A tyrosine on a helix of the target, ringed by binder side chains, is the landmark of this site. The target is a DUF403 domain-containing protein from Sulfolobaceae, and the binder is a 68-residue minibinder with three helices.

Target sequence: MIKSTAYKVYWTGRYLERIENIARFGVYLANNGISIQEMNNILGVKDAFLYISNEFQLLREDIRGFGDEAVMNALSSLETTIYAKRDNLSKYFADILNTIIYLENMVEENLKPQFVSIMPKKQEEIGSQEKIKKS

Starting binder: MTRGQRFARSFEFLLLLLARQGYSAEEVRDLFKEFVKDDPDVSPKDIEEIDELVEEVIEEFNREYRRQ

Predicted structure:
Amino acid sequence: MIKSTAYKVYWTGRYLERIENIARFGVYLANNGISIQEMNNILGVKDAFLYISNEFQLLREDIRGFGDEAVMNALSSLETTIYAKRDNLSKYFADILNTIIYLENMVEENLKPQFVSIMPKKQEEIGSQEKIKKS
Amino acid sequence: MTRGQRFARSFEFLLLLLARQGYSAEEVRDLFKEFVKDDPDVSPKDIEEIDELVEEVIEEFNREYRRQ
């Protein structure tokens, strides 16, 4: 594992948080009848749709460097929601929010030990114990 | 959501990745802070609040994985 992968993982987290945050506020604002134009002002962006798609493209580039099949499938699902119709803003942002949370879960699972069986709490100690002591 | 929570995802992912590779929590914290300082969207106030976030995430990680 090299520092470039760690850097991509850091930025993956940042891009995920940015998209999730916009989507969460988007749901709230849409449910309160706020127009997309006013949403842009409130969120401090020129174009929330463009912001999300640009962040997604950066996310995809970094996540590709370490994502497994489950992560990449979840990423494809998120892409579908991002480019879906926007005729119902509440639904649009809610679909992004639900899908990005699922992707975040898949990234977390990808970074954990691949097999989580009913083991005594030795799995972490076997790996983490040795990893912790290397420093 | 607290101000520090905006960085929780990145640190949680880094901690999982690097602890699996044998890095200590302190080493992961130091690397995370280096990346944060290079992040153009991070303010000095964000940096001040990150220490509390890091300690919370490390405590939760230890509770979930060290108790195993």

All structures and outcomes here are computed, not measured: changes in binding reflect how a structure prediction model scores each interface.

That tyrosine is the target's Y10. The binder's first helix runs past it, while the second helix and following loop also press against it. Each variant edits the reference, the best binder so far, and its edits are kept only if it becomes the new reference.

Problem: What do E27->M, F35->I and F61->M do to the starting binder?

Solution: Predicted binding is far weaker. I35 still meets the target's A6, Y7 and Y10, M61 reaches its I118, and position 27 stays out of contact. However, the binder shifts, and its R20 loses a hydrogen bond to the target's K112 backbone. Isoleucine may be a poor substitute for a broad ring, though no edit is isolated.

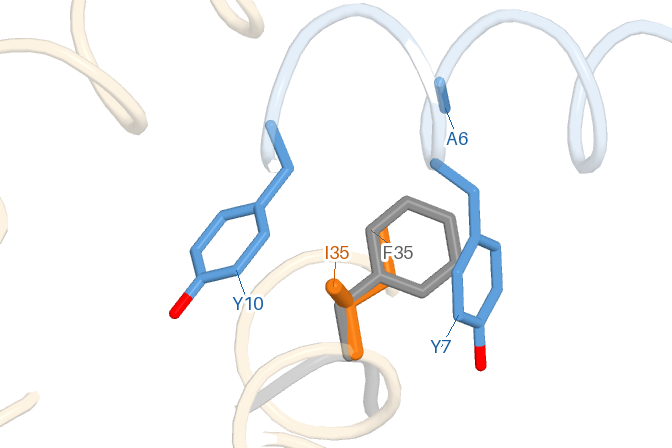
F35->I by target A6, Y7 and Y10, old binder overlaid on the new pose, with the old side chain gray, the new orange and target residues blue. These views use one predicted model apiece and draw its polar contacts as dashes; only those that persist from model to model count as bonds in the text.

Problem: How do F13->R, D39->A and R67->A fare?

Solution: The variant is far inferior by the score, with no reliable placement on the target. In the reference, F13 nestles among the target's G13, L16, V107, E108 and L111, and D39 hydrogen-bonds to its Y10 and pairs with its R14 and R18. Burying a charge and removing those polar links could both hurt. R67 has no lasting contact to lose.

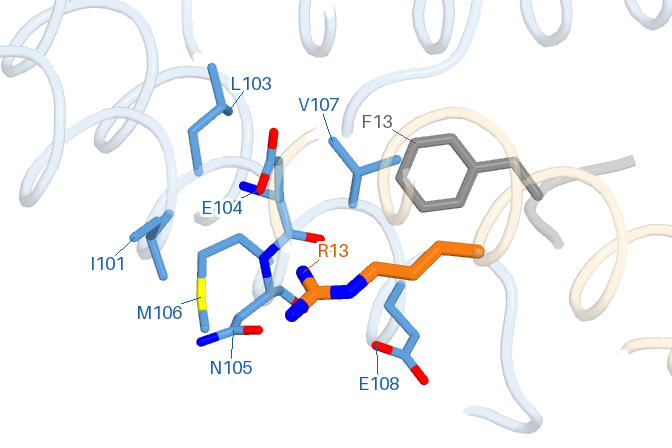
F13->R overlaid on the reference pose, near target E104, V107 and E108.

Problem: What about F13->I, R20->D and L31->I?

Solution: The predicted effect is strongly negative, and the binding geometry is uncertain. The binder's R20 normally hydrogen-bonds to the backbone of target N110, L111 and K112, where a helix ends. The carbonyls exposed at such an end should suit arginine better than aspartate. Losing the F13 ring may also matter, whereas L31 only grazes target A6.

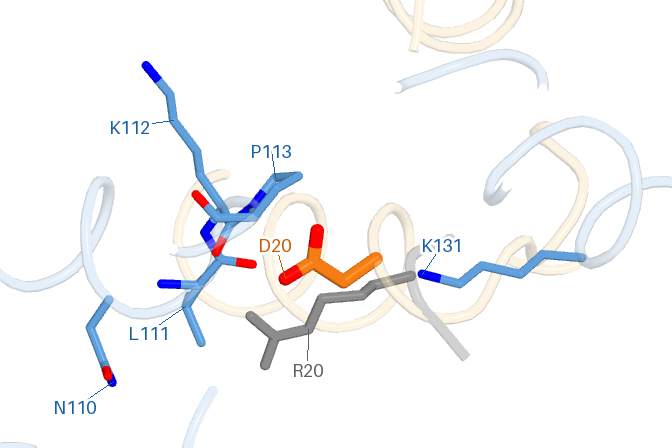
R20->D overlaid on the reference pose, near target N110, L111 and K112.

Problem: What follows from S10->V, F35->M and V36->A?

Solution: Predicted binding is much weaker, and the model cannot place the binder with confidence. All three original residues touch the target's Y10, so reshaping its surroundings may be the cause, but their contributions cannot be separated.

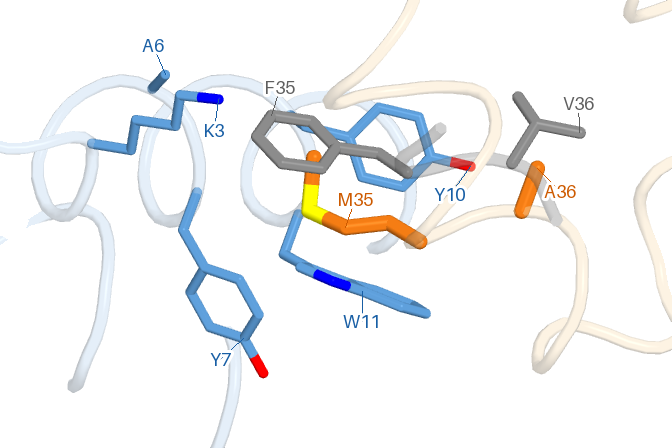
F35->M and V36->A near target A6, Y7, Y10 and W11.

Problem: How does the binder respond to R9->Q, S24->N and D39->T?

Solution: It is far inferior by the score, again without a trustworthy pose. In the reference, R9 forms salt bridges with target E20 and E104, and D39 with target R14 and R18. Neutral replacements cannot keep these pairings, which plausibly explains the loss. S24 lies in a loop off the interface.

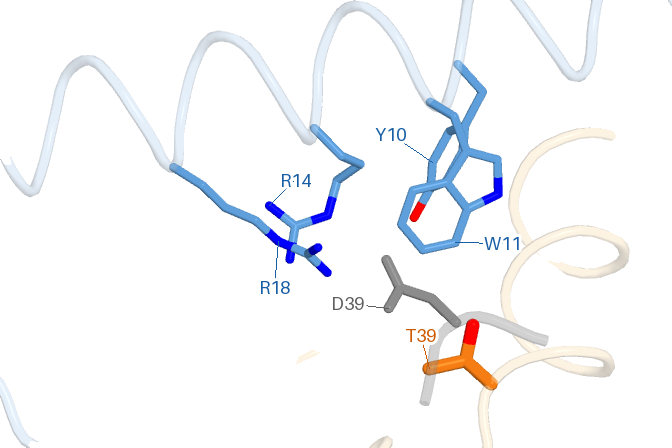
D39->T overlaid on the reference pose, near target Y10, W11, R14 and R18.

Problem: What happens with S24->A, L31->M and R67->K?

Solution: Predicted binding is about the same, so the starting binder remains the reference. Positions 24 and 67 make no lasting contact before or after, and M31 only brushes the target's K3 and A6. These peripheral positions appear tolerant.

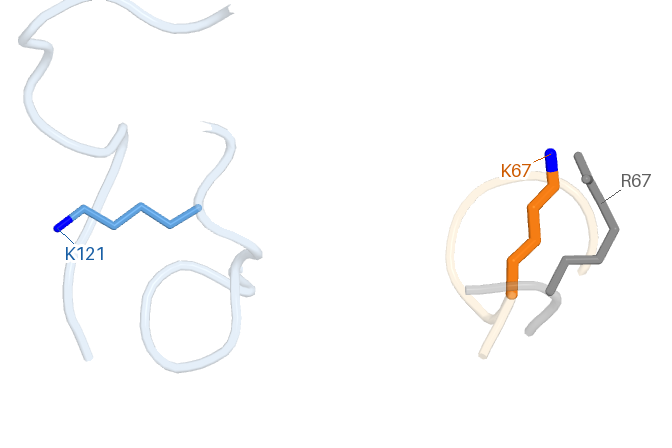
R67->K with target K121.

Problem: What do E12->K and L16->Y do on the first helix?

Solution: The predicted effect is positive, and this becomes the reference. Where E12 has no steady partner, K12 forms a salt bridge with target E108. Y16 keeps the leucine's contacts with target E108, L111 and K112, reaches P113 and hydrogen-bonds to E108. Both the charge reversal and the larger side chain suit this patch, so either could be responsible.

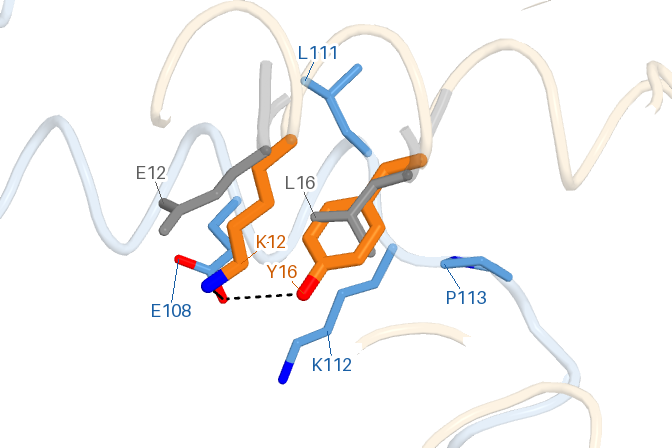
L16->Y and E12->K with target E108, L111, K112 and P113.

Problem: How do L17->S, F32->Y and D41->S compare?

Solution: Predicted binding is far weaker. L17 covers the target's T5, A6, V9 and L111, while serine reaches only V9. Y32 loses the contact with target Y10, and S41 trades salt bridges to target R14 and R18 for a hydrogen bond to R14. Lost packing and lost charge pairing may both contribute.

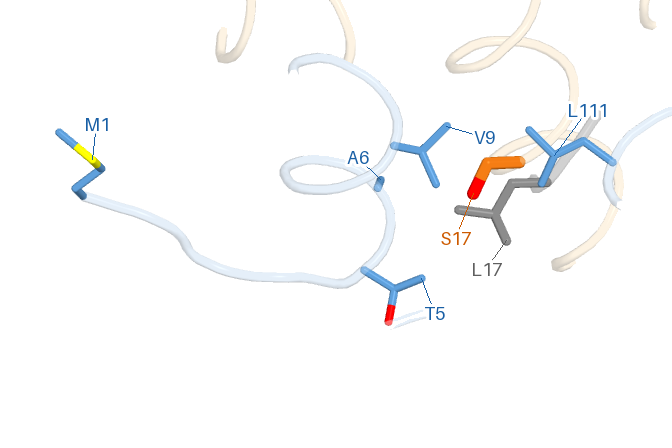
L17->S with target T5, A6, V9 and L111.

Problem: What is the effect of F13->V and V36->E?

Solution: The variant is inferior by the score and adopts a different pose. V13 loses the target's G13 and L16 and touches its K112 and F115 instead, suggesting that valine is too short for the ring's pocket. E36 still lies against target Y10, but brings a charge to a formerly nonpolar contact.

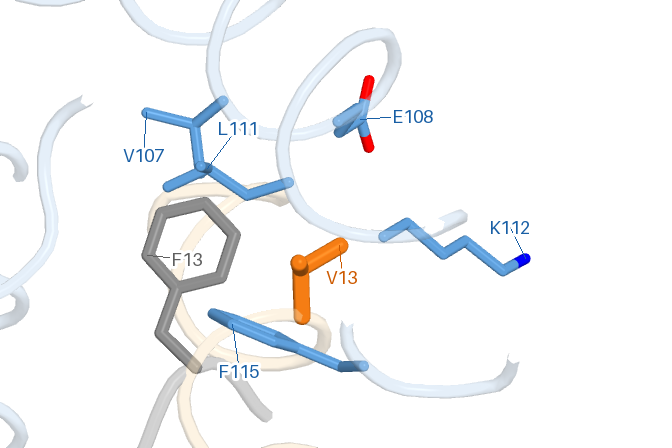
F13->V, old binder overlaid on the new pose, with target V107, E108, L111, K112 and F115.

Problem: Where do R3->F and S10->V lead?

Solution: Predicted binding is stronger, and both edits enter the reference. V10 gives up serine's hydrogen bonds to the target backbone but still sits against target Y10, G13 and R14. A small nonpolar group may fit well over the glycine. F3 makes no lasting contact, though its contribution cannot be excluded. The earlier loss involving S10->V probably depends on its companions, F35->M and V36->A.

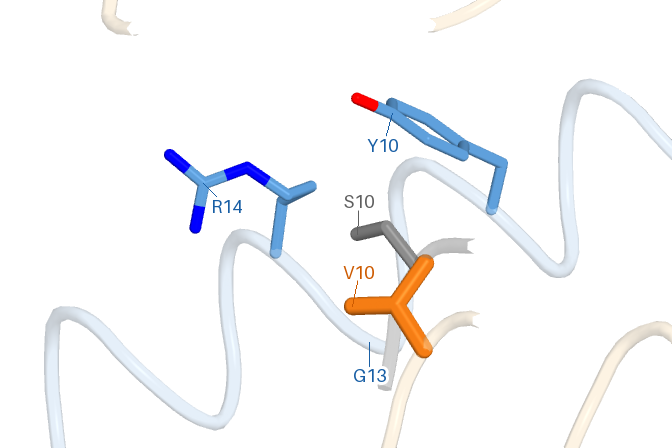
S10->V with target Y10, G13 and R14.

Problem: What comes of E27->L and F61->H?

Solution: The predicted effect is negative. F61, on the third helix, rests against target P113, and histidine drops that contact. Position 27 only skims the target either way. Rings pack well against proline, but the contacts alone do not settle the cause.

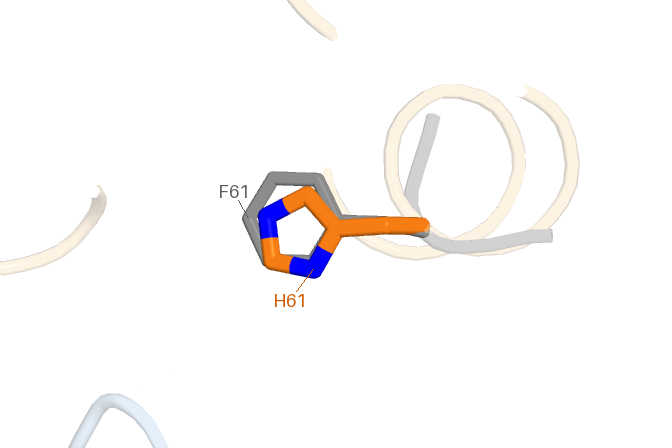
F61->H, old binder overlaid on the new pose, with no target residue near enough to draw.

Problem: How about V10->L and G22->Q?

Solution: This variant is far inferior by the score. L10 keeps the target's Y10 and R14 but loses its G13. The binder's F13 also leaves that glycine, and R9 loses its salt bridge to target E20. Leucine may be bulky enough to prop the helices apart. Q22, in a loop, merely grazes target K121.

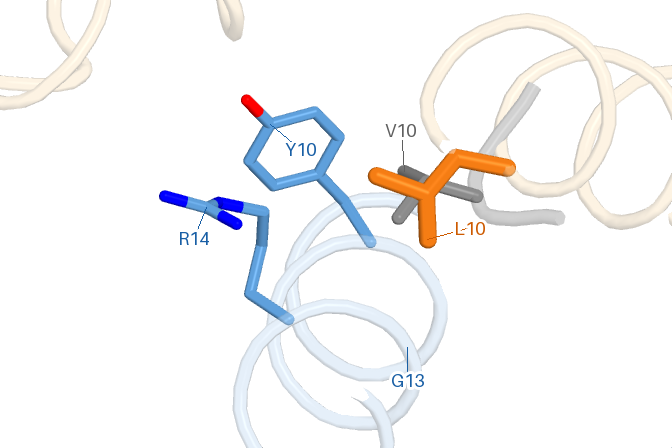
V10->L with target Y10, G13 and R14.

Problem: What do Y16->H and E27->T change?

Solution: The predicted effect is neutral, and the reference stands. Histidine covers the same target residues as tyrosine, E108, L111, K112 and P113, so either ring seems to serve. T27 gives up only a faint touch on target I132.

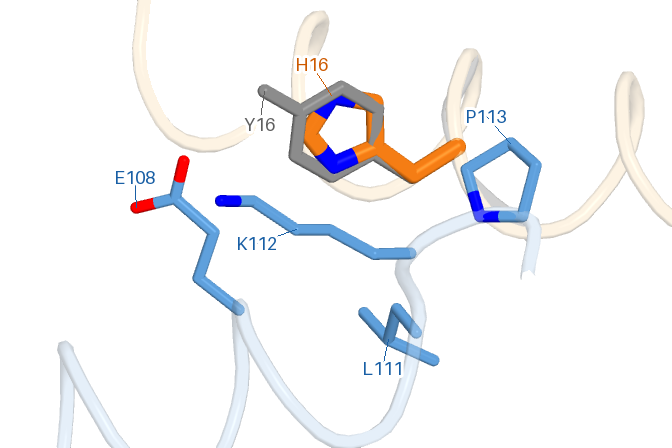
Y16->H, old binder overlaid on the new pose, with target E108, L111, K112 and P113.

Problem: How do F7->V and F32->Q play out?

Solution: Predicted binding is much weaker. V7 still touches target R14, but Q32 hardly reaches the target's Y10, against which F32 sits. The binder shifts, and its L17 loses target I2. Removing the two rings probably leaves too little nonpolar surface around the central tyrosine.

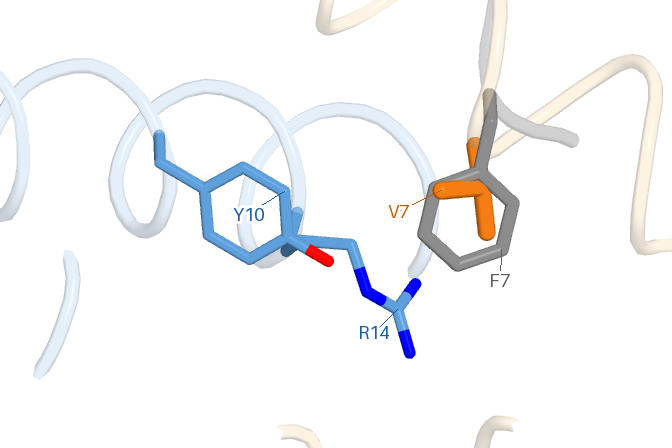
F7->V with target Y10 and R14.

Problem: What about L31->F and E34->D on the second helix?

Solution: The variant is about level by the score and is not kept. Position 31 still leans on target K3, and the shorter acid at 34 preserves the salt bridge to that lysine. Gains and losses elsewhere may cancel.

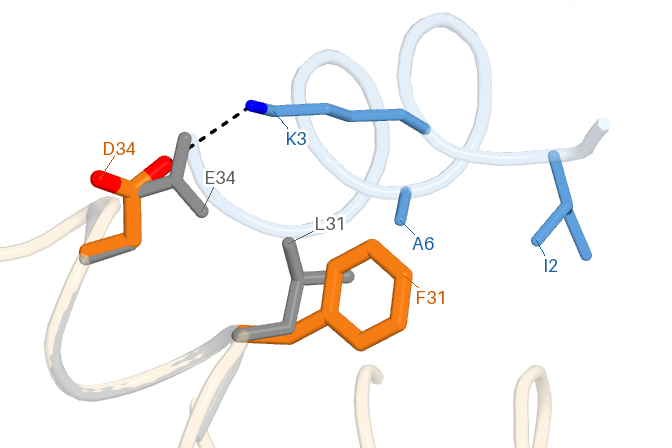
L31->F and E34->D, old binder overlaid on the new pose, with target I2, K3 and A6.

Problem: What results from L31->V and F61->M?

Solution: Predicted binding is essentially unchanged, as is the reference. The binder's V31 and E34 both let go of target K3, so that lysine looks dispensable. M61 exchanges target P113 for I118. Its tolerance here hints that the first variant's loss comes from F35->I or E27->M.

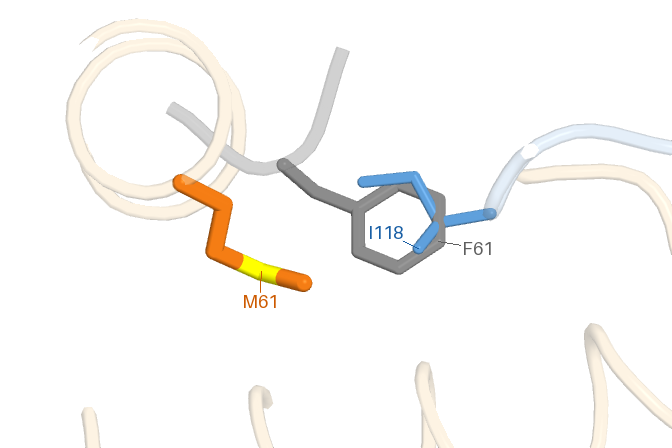
F61->M, old binder overlaid on the new pose, with target I118.

Problem: How does the binder take V36->P and D41->E?

Solution: The predicted effect is strongly negative. P36 still touches target Y10, and E41 keeps the salt bridges to target R14 and R18, but the longer acid also approaches the target's E17. That repulsion could hurt, as could proline distorting the second helix.

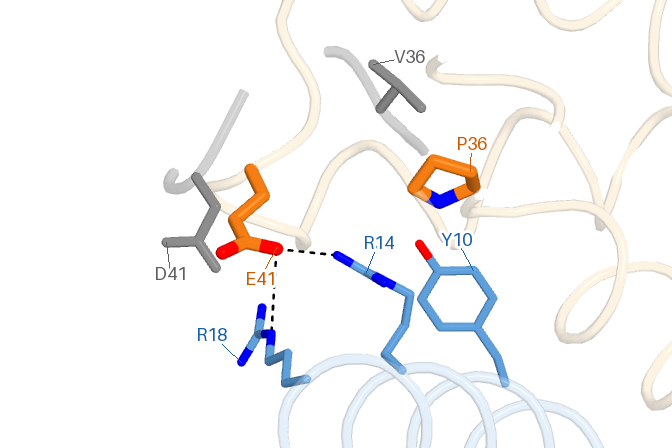
D41->E and V36->P with target Y10, R14 and R18.

Problem: What do R9->Y and G22->S bring?

Solution: Predicted binding is weaker. Tyrosine gives up arginine's salt bridges to target E20 and E104 and only brushes E108, while position 22 stays clear of the target. The missing positive charge is the likelier cause.

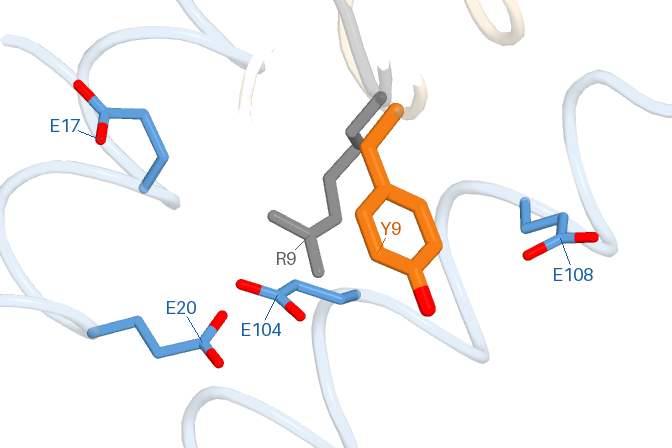
R9->Y with target E17, E20, E104 and E108.

Problem: What happens with F7->M, R9->K and L17->F?

Solution: The variant is superior by the score and becomes the reference. M7 keeps target R14 and adds Y10, and K9 preserves the salt bridges to target E20 and E104. F17 meets the same target residues as leucine, I2, T5, A6, V9 and L111, perhaps filling the space better. Nearby, the binder's R6 moves away from target R14 and pairs with target E17. No single edit can take the credit.

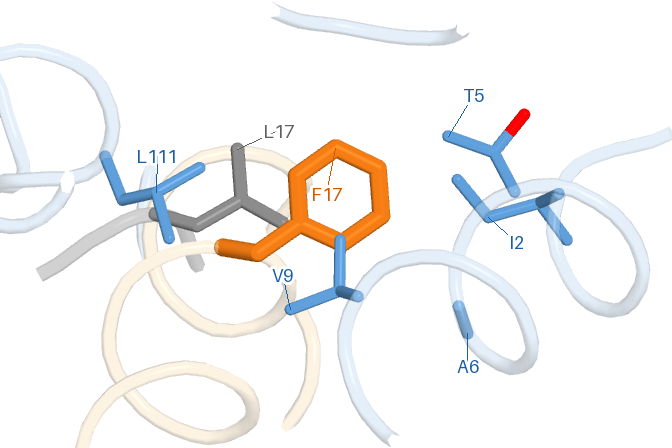
L17->F with target I2, T5, A6, V9 and L111.

That variant is the best overall, with a confidently modelled interface and far stronger predicted binding than the start. It carries R3->F, F7->M, R9->K, S10->V, E12->K, L16->Y and L17->F.

Final binder: MTFGQRMAKVFKFLLYFLARQGYSAEEVRDLFKEFVKDDPDVSPKDIEEIDELVEEVIEEFNREYRRQ

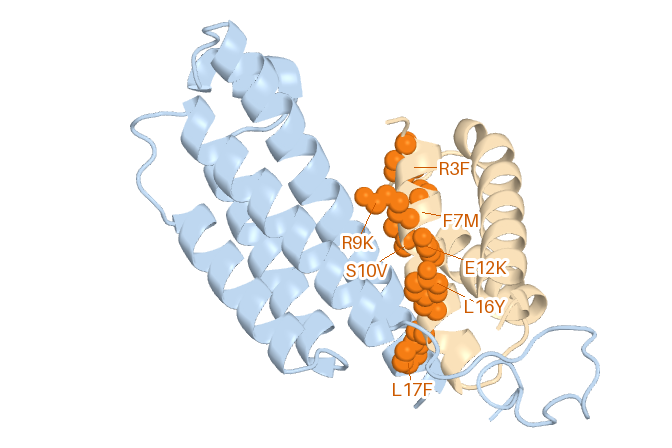
The final complex, target pale blue and binder pale orange, with side chains that differ from the start as orange spheres.

For this target, the predictions favor a first helix with a well-fitted nonpolar face: a compact valine at 10 over target G13, phenylalanine at 13 beside target V107 and L111, and a large hydrophobe at 17 against target A6 and V9. Tyrosine or histidine at 16 extends that face to target P113. The binder's M7, F32, F35 and V36 surround the target's Y10.

Around this core, they favor complementary charges. Positive side chains at 9 and 12 face the target's E20, E104 and E108, aspartates at 39 and 41 face its R14 and R18, and arginine at 20 meets the backbone at its helix end. Binder positions 24, 31 and 67 appear more forgiving.

Because the edits come in groups, the cautions are inferences. The predictions argue against shrinking or charging the core's large side chains, enlarging position 10 to leucine, neutralizing the charges at 9, 39 and 41, and putting proline in the second helix.